User: The target is a YgiT-type zinc finger protein: MLTPICPLCGGQVVEKEVEKIVKGGNDVAILRVKAGVCEKCGERFYTKEVHKKIEYIRSELKQKATKMYKPIGRTYAYKSVID

The starting minibinder is: SNKFVVVREGDVVEIYDGDTGKIVYEFVFKSEDKADKLFKNADKADKIAKKLDPSKVLVFANHQ

Modelled complex:
Amino acid sequence: MLTPICPLCGGQVVEKEVEKIVKGGNDVAILRVKAGVCEKCGERFYTKEVHKKIEYIRSELKQKATKMYKPIGRTYAYKSVID
Amino acid sequence: SNKFVVVREGDVVEIYDGDTGKIVYEFVFKSEDKADKLFKNADKADKIAKKLDPSKVLVFANHQ
Repeated sequence: MLTPICPLCGGQVVEKEVEKIVKGGNDVAILRVKAGVCEKCGERFYTKEVHKKIEYIRSELKQKATKMYKPIGRTYAYKSVID
Repeated sequence: SNKFVVVREGDVVEIYDGDTGKIVYEFVFKSEDKADKLFKNADKADKIAKKLDPSKVLVFANHQ
């Protein structure tokens, strides 16, 4: 258990596997990661090691160093501001 | 349970004691970008936290 009580809201934190969407440059990776999740406020808590891995992946996406990633879709830019 | 929780909100990075829920340190930056820079540098954040209490293990709070 990463932190059993959420220090932000006091809710119970449960460890579970969650989907994390990471954007770097024009690329997006979808990950499965272990996190503590507060049942009350939804805040997620990561170990130092998981946090570092997420940021490493963000850096790889930004550098387009994605040779080992499995492509699963495309990222599109919408051409105008929506107001 | 021997944890510090690192939180970033806006131009502030806070370190919470994971047992008490109290803020043990707060960094106010000139910009949100600078606060985010510390938050994303897990090794630097860990070095700072170790000066406060070397027995604590860091966890990082993030909504997404």

All structures and binding effects here come from computation, not measurement.

I need a binder at least as good as the starting design. Does mutating its alanine 42 to glutamate clear that bar?

Reply: No, it is predicted to fall short. Position 42 lies in the binder's second helix, but neither version can be placed reliably on the target, so no contacts explain the drop. The starting design remains the incumbent.

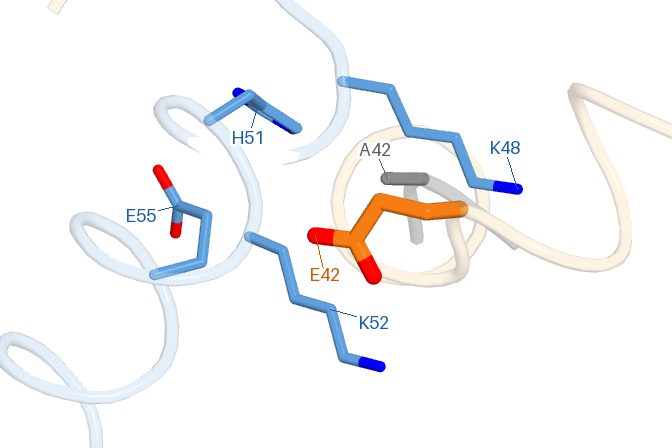
Alanine 42 to glutamate, with the old side chain in gray, the new one in orange, and target Lys48, His51, Lys52 and Glu55 in blue. Only one of the repeated predictions is pictured each time, with dashes for its possible hydrogen bonds; a bond that most other predictions lack is treated as absent in the text.

User: Tell me whether glutamate 9 to aspartate, together with asparagine 62 to aspartate, affects binding.

Reply: It seems to: predicted binding improves greatly, and a well-defined complex appears. In a binder loop, Asp62 forms a salt bridge with target Lys20 and backbone hydrogen bonds with target Glu43 and Arg44. It also rests against the target's Arg44 and Tyr46, hydrogen bonding to the latter. Asp9, in the binder's first strand, makes no lasting contact.

An acid beside a lysine and an arginine is the likelier source of the gain, though neither mutation is tested alone. Both are carried forward.

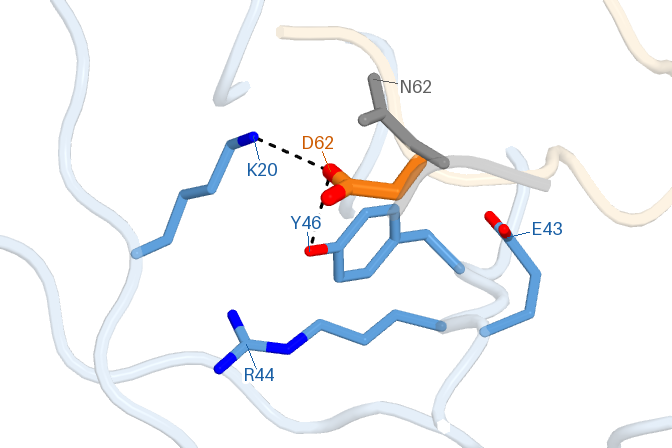
Asparagine 62 to aspartate, with target Lys20, Glu43, Arg44 and Tyr46.

User: Where does phenylalanine 60 to tyrosine land relative to the incumbent?

Reply: Far below it in the predictions. With either ring, this fourth-strand residue pairs its backbone with target Tyr46 and lies against target Lys48 and His51. Elsewhere, binder Val5 loses touch with target Thr3, and binder Tyr16 with target Pro7 and Leu8. The added hydroxyl may fit poorly and shift the binder. Phe60 stays.

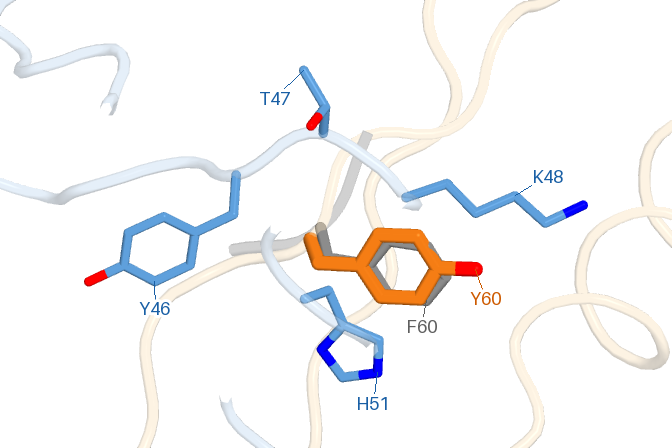
Phenylalanine 60 to tyrosine, with target Tyr46, Thr47, Lys48 and His51.

User: Will the target be bound less tightly after lysine 3 to isoleucine?

Reply: No, about equally tightly, as modelled. In the binder's first strand, Lys3 hydrogen bonds to the backbone of target Met1 and touches both Met1 and Leu2. Ile3 meets target Thr3 instead, while binder Val5 loses Thr3 and binder Val59 loses target Phe45. The lysine's hydrogen bond appears dispensable, but with no gain, the incumbent stands.

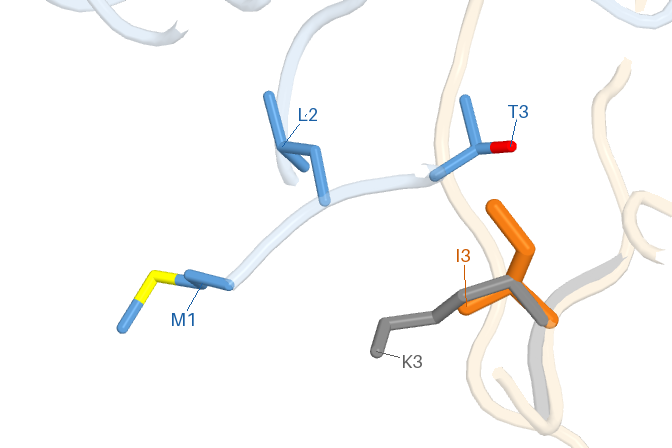
Lysine 3 to isoleucine, with target Met1, Leu2 and Thr3.

User: Does valine 59 to isoleucine give the target a stronger partner than the incumbent?

Reply: Yes, a stronger partner is predicted. From the fourth strand, Val59 contacts target Leu2 and Phe45, whereas Ile59 reaches Leu2, Thr3 and Tyr46. The extra carbon may fill this largely nonpolar patch better while keeping the branched shape that suits a strand. The gain comes even though binder Val5 parts from target Thr3, and binder Ala42 from target Lys48. Ile59 joins the incumbent.

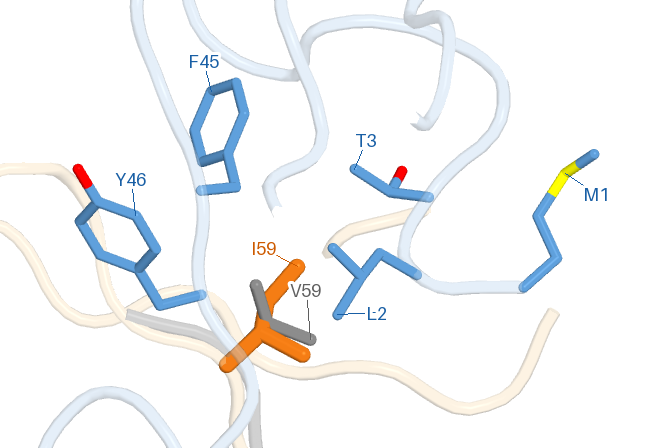
Valine 59 to isoleucine, with target Met1, Leu2, Thr3, Phe45 and Tyr46.

User: How does binding shift, if at all, with lysine 3 to valine plus isoleucine 59 to arginine?

Reply: Computed binding shifts sharply downward. Binder residue 3 trades target Met1 and Leu2 for Pro4, and residue 59 gives up target Leu2, Thr3 and Tyr46 for Thr47. Since position 3 tolerates the similar isoleucine in an earlier round, suspicion falls on placing a long, charged arginine at a nonpolar patch, though this round cannot separate the two. Neither is kept.

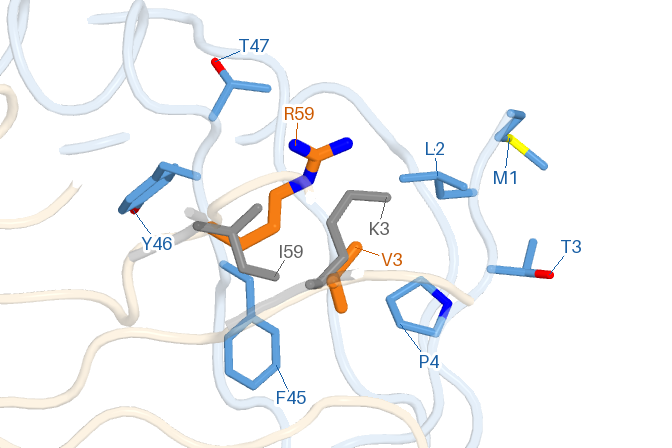
Isoleucine 59 to arginine and lysine 3 to valine, with target Met1, Leu2, Thr3, Pro4, Phe45, Tyr46 and Thr47.

User: I need something at least as good as the incumbent. Does valine 12 to threonine qualify?

Reply: Yes, it is predicted to roughly match it. Neither side chain at this second-strand position holds a contact with the target, and the two are similar in shape. Binder Ala42 regains its contact with target Lys48 without evident benefit, so the incumbent keeps Val12.

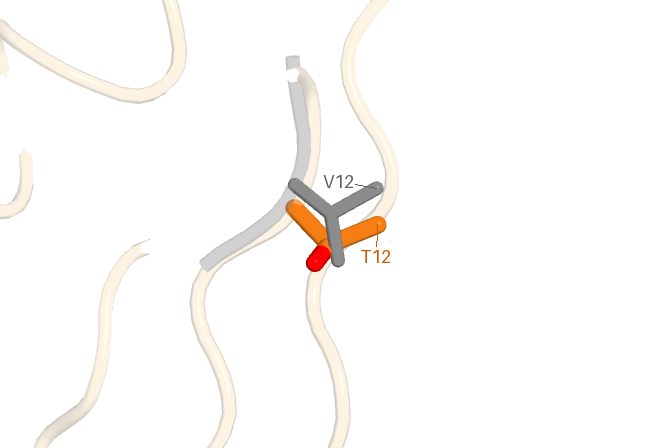
Valine 12 to threonine, with no target residue near enough to draw.

User: Tell me whether phenylalanine 39 to tyrosine with leucine 58 to asparagine affects binding.

Reply: It seems to: modelled binding weakens greatly, and the variant has no reliable placement. Phe39, in the first helix, lies against target His51 and shares a backbone hydrogen bond with it. Leu58, in the fourth strand, only grazes target Lys48. Both replacements add polarity, which could disturb the interface or the binder's own core, but neither can be singled out. Both are dropped.

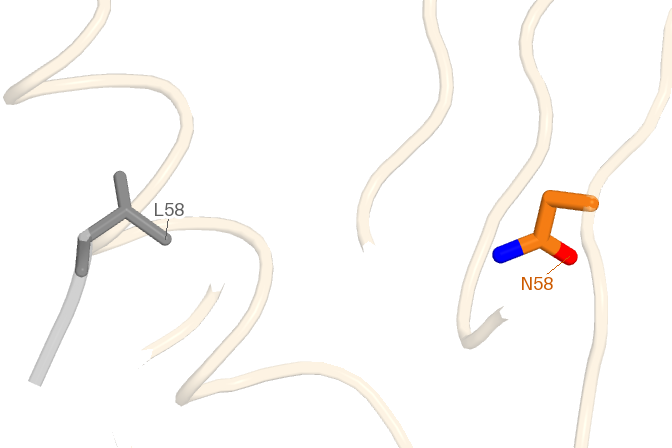
Leucine 58 to asparagine, overlaid on the earlier design's pose, with no target residue near enough to draw.

User: Where does phenylalanine 39 to lysine land relative to the incumbent?

Reply: Far below it, by prediction. A flexible, positive side chain replaces the ring beside target His51, and no trustworthy complex emerges. The cause may be lost aromatic packing, added charge near a lysine-rich target helix, or both. Phe39 stays.

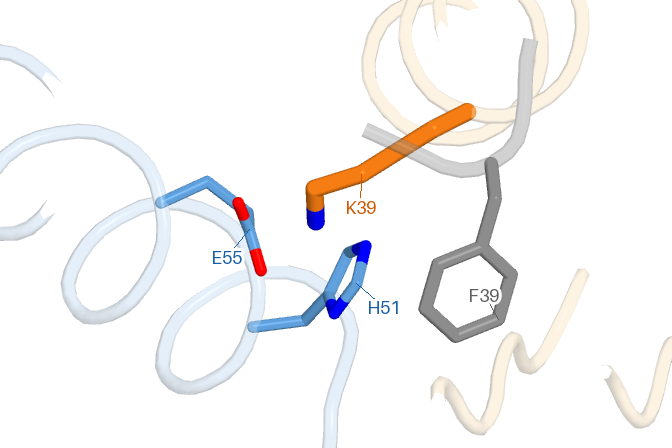
Phenylalanine 39 to lysine, overlaid on the earlier design's pose, with target His51 and Glu55.

User: Will the target be bound less tightly after lysine 40 to arginine and phenylalanine 60 to tyrosine?

Reply: Yes, it is expected to be bound much less tightly. In the first helix, Lys40 touches target Glu55 and sits near the like-charged Arg58. Arg40 does the same and also approaches target Lys62. Tyr60 keeps the contacts of Phe60, and binder Ala42 picks up target Lys48.

Extra repulsion may contribute, but the tyrosine's earlier result suggests it could account for the loss alone. The incumbent is unchanged.

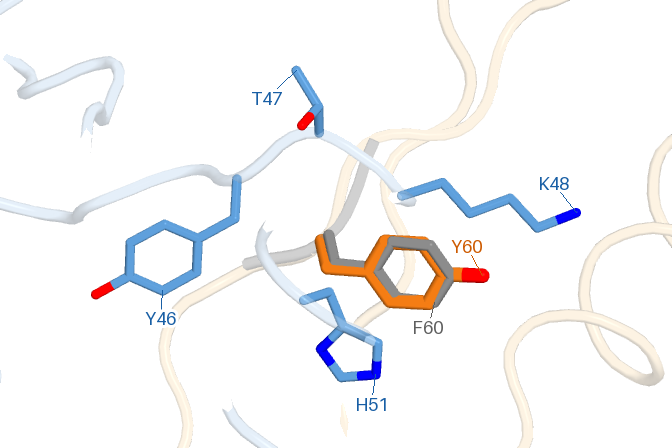
Phenylalanine 60 to tyrosine, beside target Tyr46, Thr47, Lys48 and His51.

User: Does aspartate 46 to leucine give the target a stronger partner?

Reply: No, a far weaker one in the predictions. Asp46, in the second helix, rests against target Lys48 and forms a salt bridge with it. Leucine has no charge to offer, and the variant finds no dependable binding position. That suggests the charge pair is an important anchor, and Asp46 is retained.

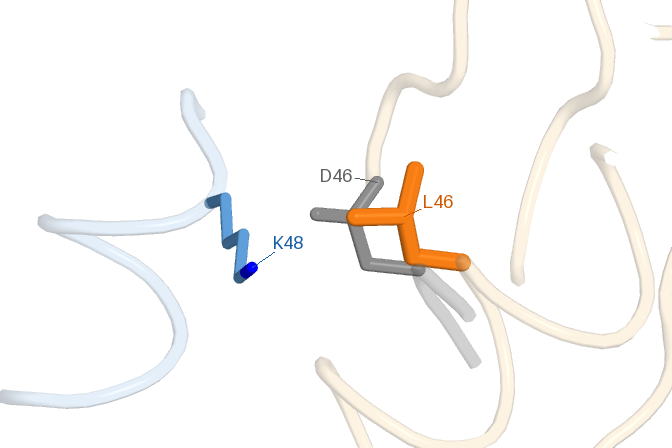
Aspartate 46 to leucine, with target Lys48.

User: How does binding shift, if at all, with phenylalanine 60 to tyrosine alone on the present incumbent?

Reply: Predicted binding shifts steeply downward. Phe60 pairs with the backbone of target Tyr46 and leans on Lys48 and His51, while the tyrosine variant now cannot be placed with confidence. The hydroxyl appears unwelcome whether binder residue 59 is valine or isoleucine, although the contacts do not show why. Phe60 remains.

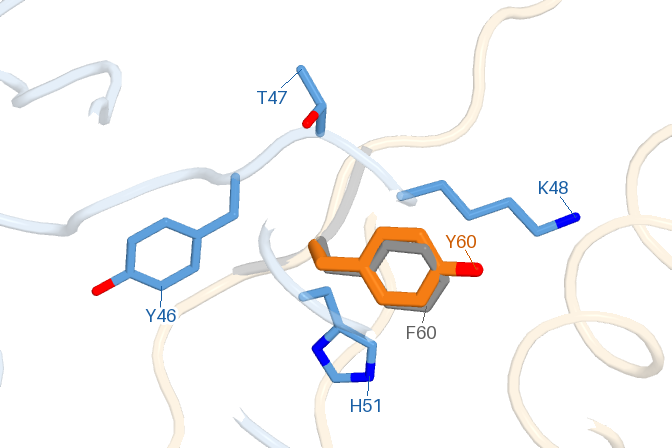
Phenylalanine 60 to tyrosine, shown with target Tyr46, Thr47, Lys48 and His51.

User: I need to at least match the incumbent. Does alanine 42 to leucine with glutamine 64 to lysine manage that?

Reply: No, it is computed to fall far short. Ala42 touches target Lys52, and Leu42 touches Lys48 as well. At the binder's tail, residue 64 keeps its backbone hydrogen bond with target Arg58. However, binder Asp43 loses its salt bridge to target Lys52, and binder Asp46 no longer rests against Lys48.

Binder Lys40 also moves clear of the like-charged Arg58, apparently without making up the loss. The bulkier leucine may crowd the neighboring charge pairs, though Lys64 could share the blame. Neither is kept.

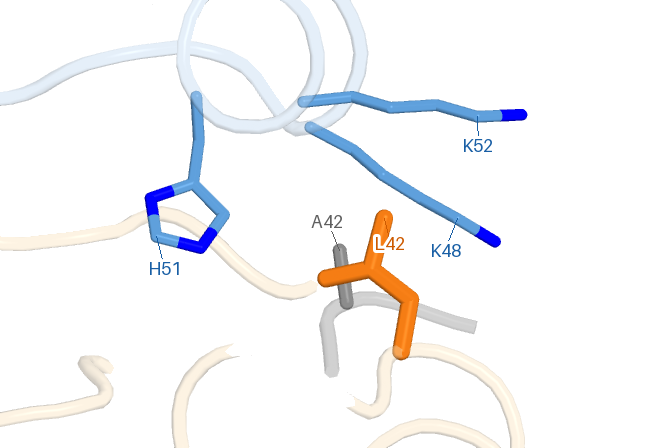
Alanine 42 to leucine, with target Lys48, His51 and Lys52.

User: Tell me whether isoleucine 59 to asparagine affects binding.

Reply: It seems to: predicted binding weakens severely, leaving no well-defined complex. Ile59 nestles against target Leu2, Thr3 and Tyr46, whereas asparagine is polar and less suited to a strand. Alongside the valine and arginine variants, this suggests a need for a branched, nonpolar side chain. Ile59 stays.

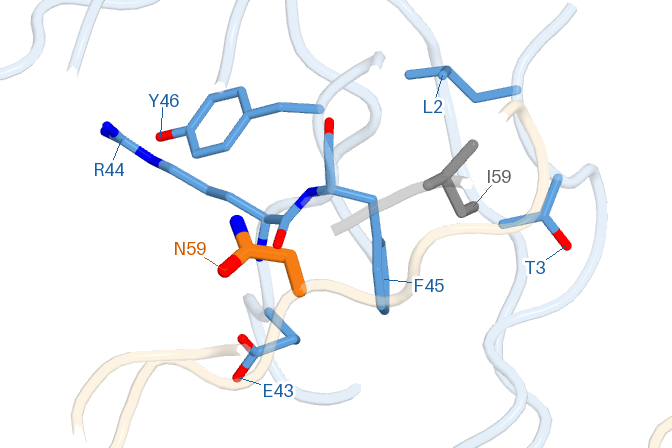
Isoleucine 59 to asparagine, overlaid on the earlier design's pose, with target Leu2, Thr3, Glu43, Arg44, Phe45 and Tyr46.

User: Where does phenylalanine 39 to threonine land relative to the incumbent?

Reply: Far below it, as modelled. The ring that meets target His51 is gone, and the binder has no convincing placement. Because neutral threonine fares badly just as lysine does, losing the large nonpolar ring is a better shared explanation than charge. The incumbent keeps Phe39.

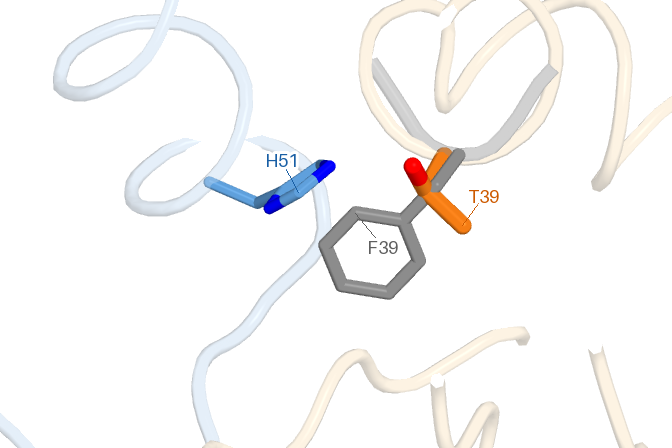
Phenylalanine 39 to threonine, overlaid on the earlier design's pose, with target His51.

User: Will the target be bound less tightly after valine 57 to threonine?

Reply: No, more tightly, according to the prediction. Neither residue at this fourth-strand position makes a persistent target contact, so the effect looks indirect. Binder Val5 gains a contact with target Pro4, binder Val7 meets target Pro7, and binder Gly18 forms a backbone-to-backbone hydrogen bond with target Ile5. Meanwhile, binder Lys3 loses its hydrogen bond to target Met1, and binder Tyr16 leaves target Leu8.

The binder may settle better against the target's N-terminal loop, though the contacts do not reveal how threonine brings that about. Thr57 is carried forward.

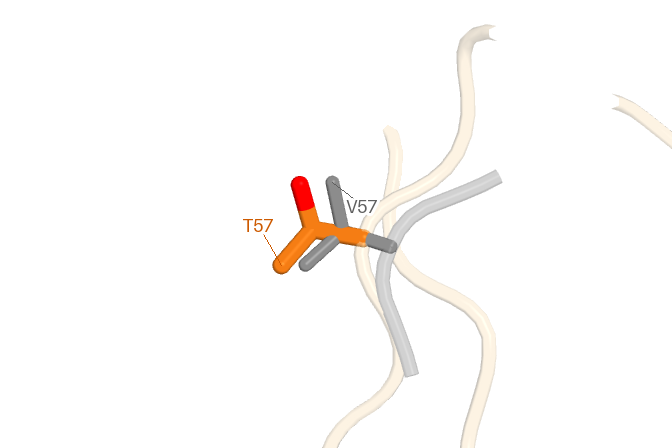
Valine 57 to threonine, with no target residue near enough to draw.

User: Which design is best overall?

Reply: It combines glutamate 9 to aspartate, valine 57 to threonine, valine 59 to isoleucine and asparagine 62 to aspartate. It is predicted to bind far better than the starting design, with a confidently modelled interface.

Its sequence is: SNKFVVVRDGDVVEIYDGDTGKIVYEFVFKSEDKADKLFKNADKADKIAKKLDPSKTLIFADHQ

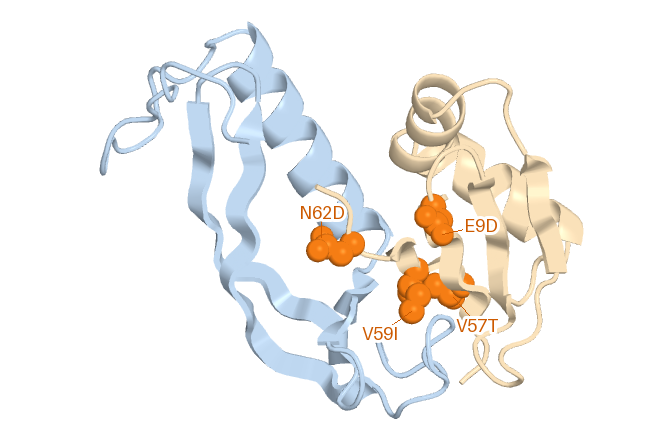
The whole final complex, with the target in pale blue, the binder in pale orange, and side chains that differ from the start as orange spheres.

User: What does this target want from a binder?

Reply: The predictions favor a binder whose fourth strand and following loop pair with the target strand around Arg44 to Tyr46. That means a branched, nonpolar residue at binder position 59, with isoleucine the best tried, and phenylalanine at 60. Aspartate at 62, facing target Lys20, also appears valuable, although it arrives together with Asp9.

Against the target's helix, they favor binder Phe39 on His51 and binder Asp46 on Lys48. Binder Asp43 bridges to target Lys48 and Lys52, and a small residue at 42 probably leaves room for these pairs. The target's N-terminal loop is met by the binder's Val5, Val7, Tyr16 and Gly18 backbone, with Thr57 apparently helping indirectly. Binder positions 3 and 12 allow some latitude.

The predictions argue against tyrosine at 60, removing the ring at 39, replacing the acid at 46 with a nonpolar residue, and placing a polar side chain, or probably a charged one, at 59.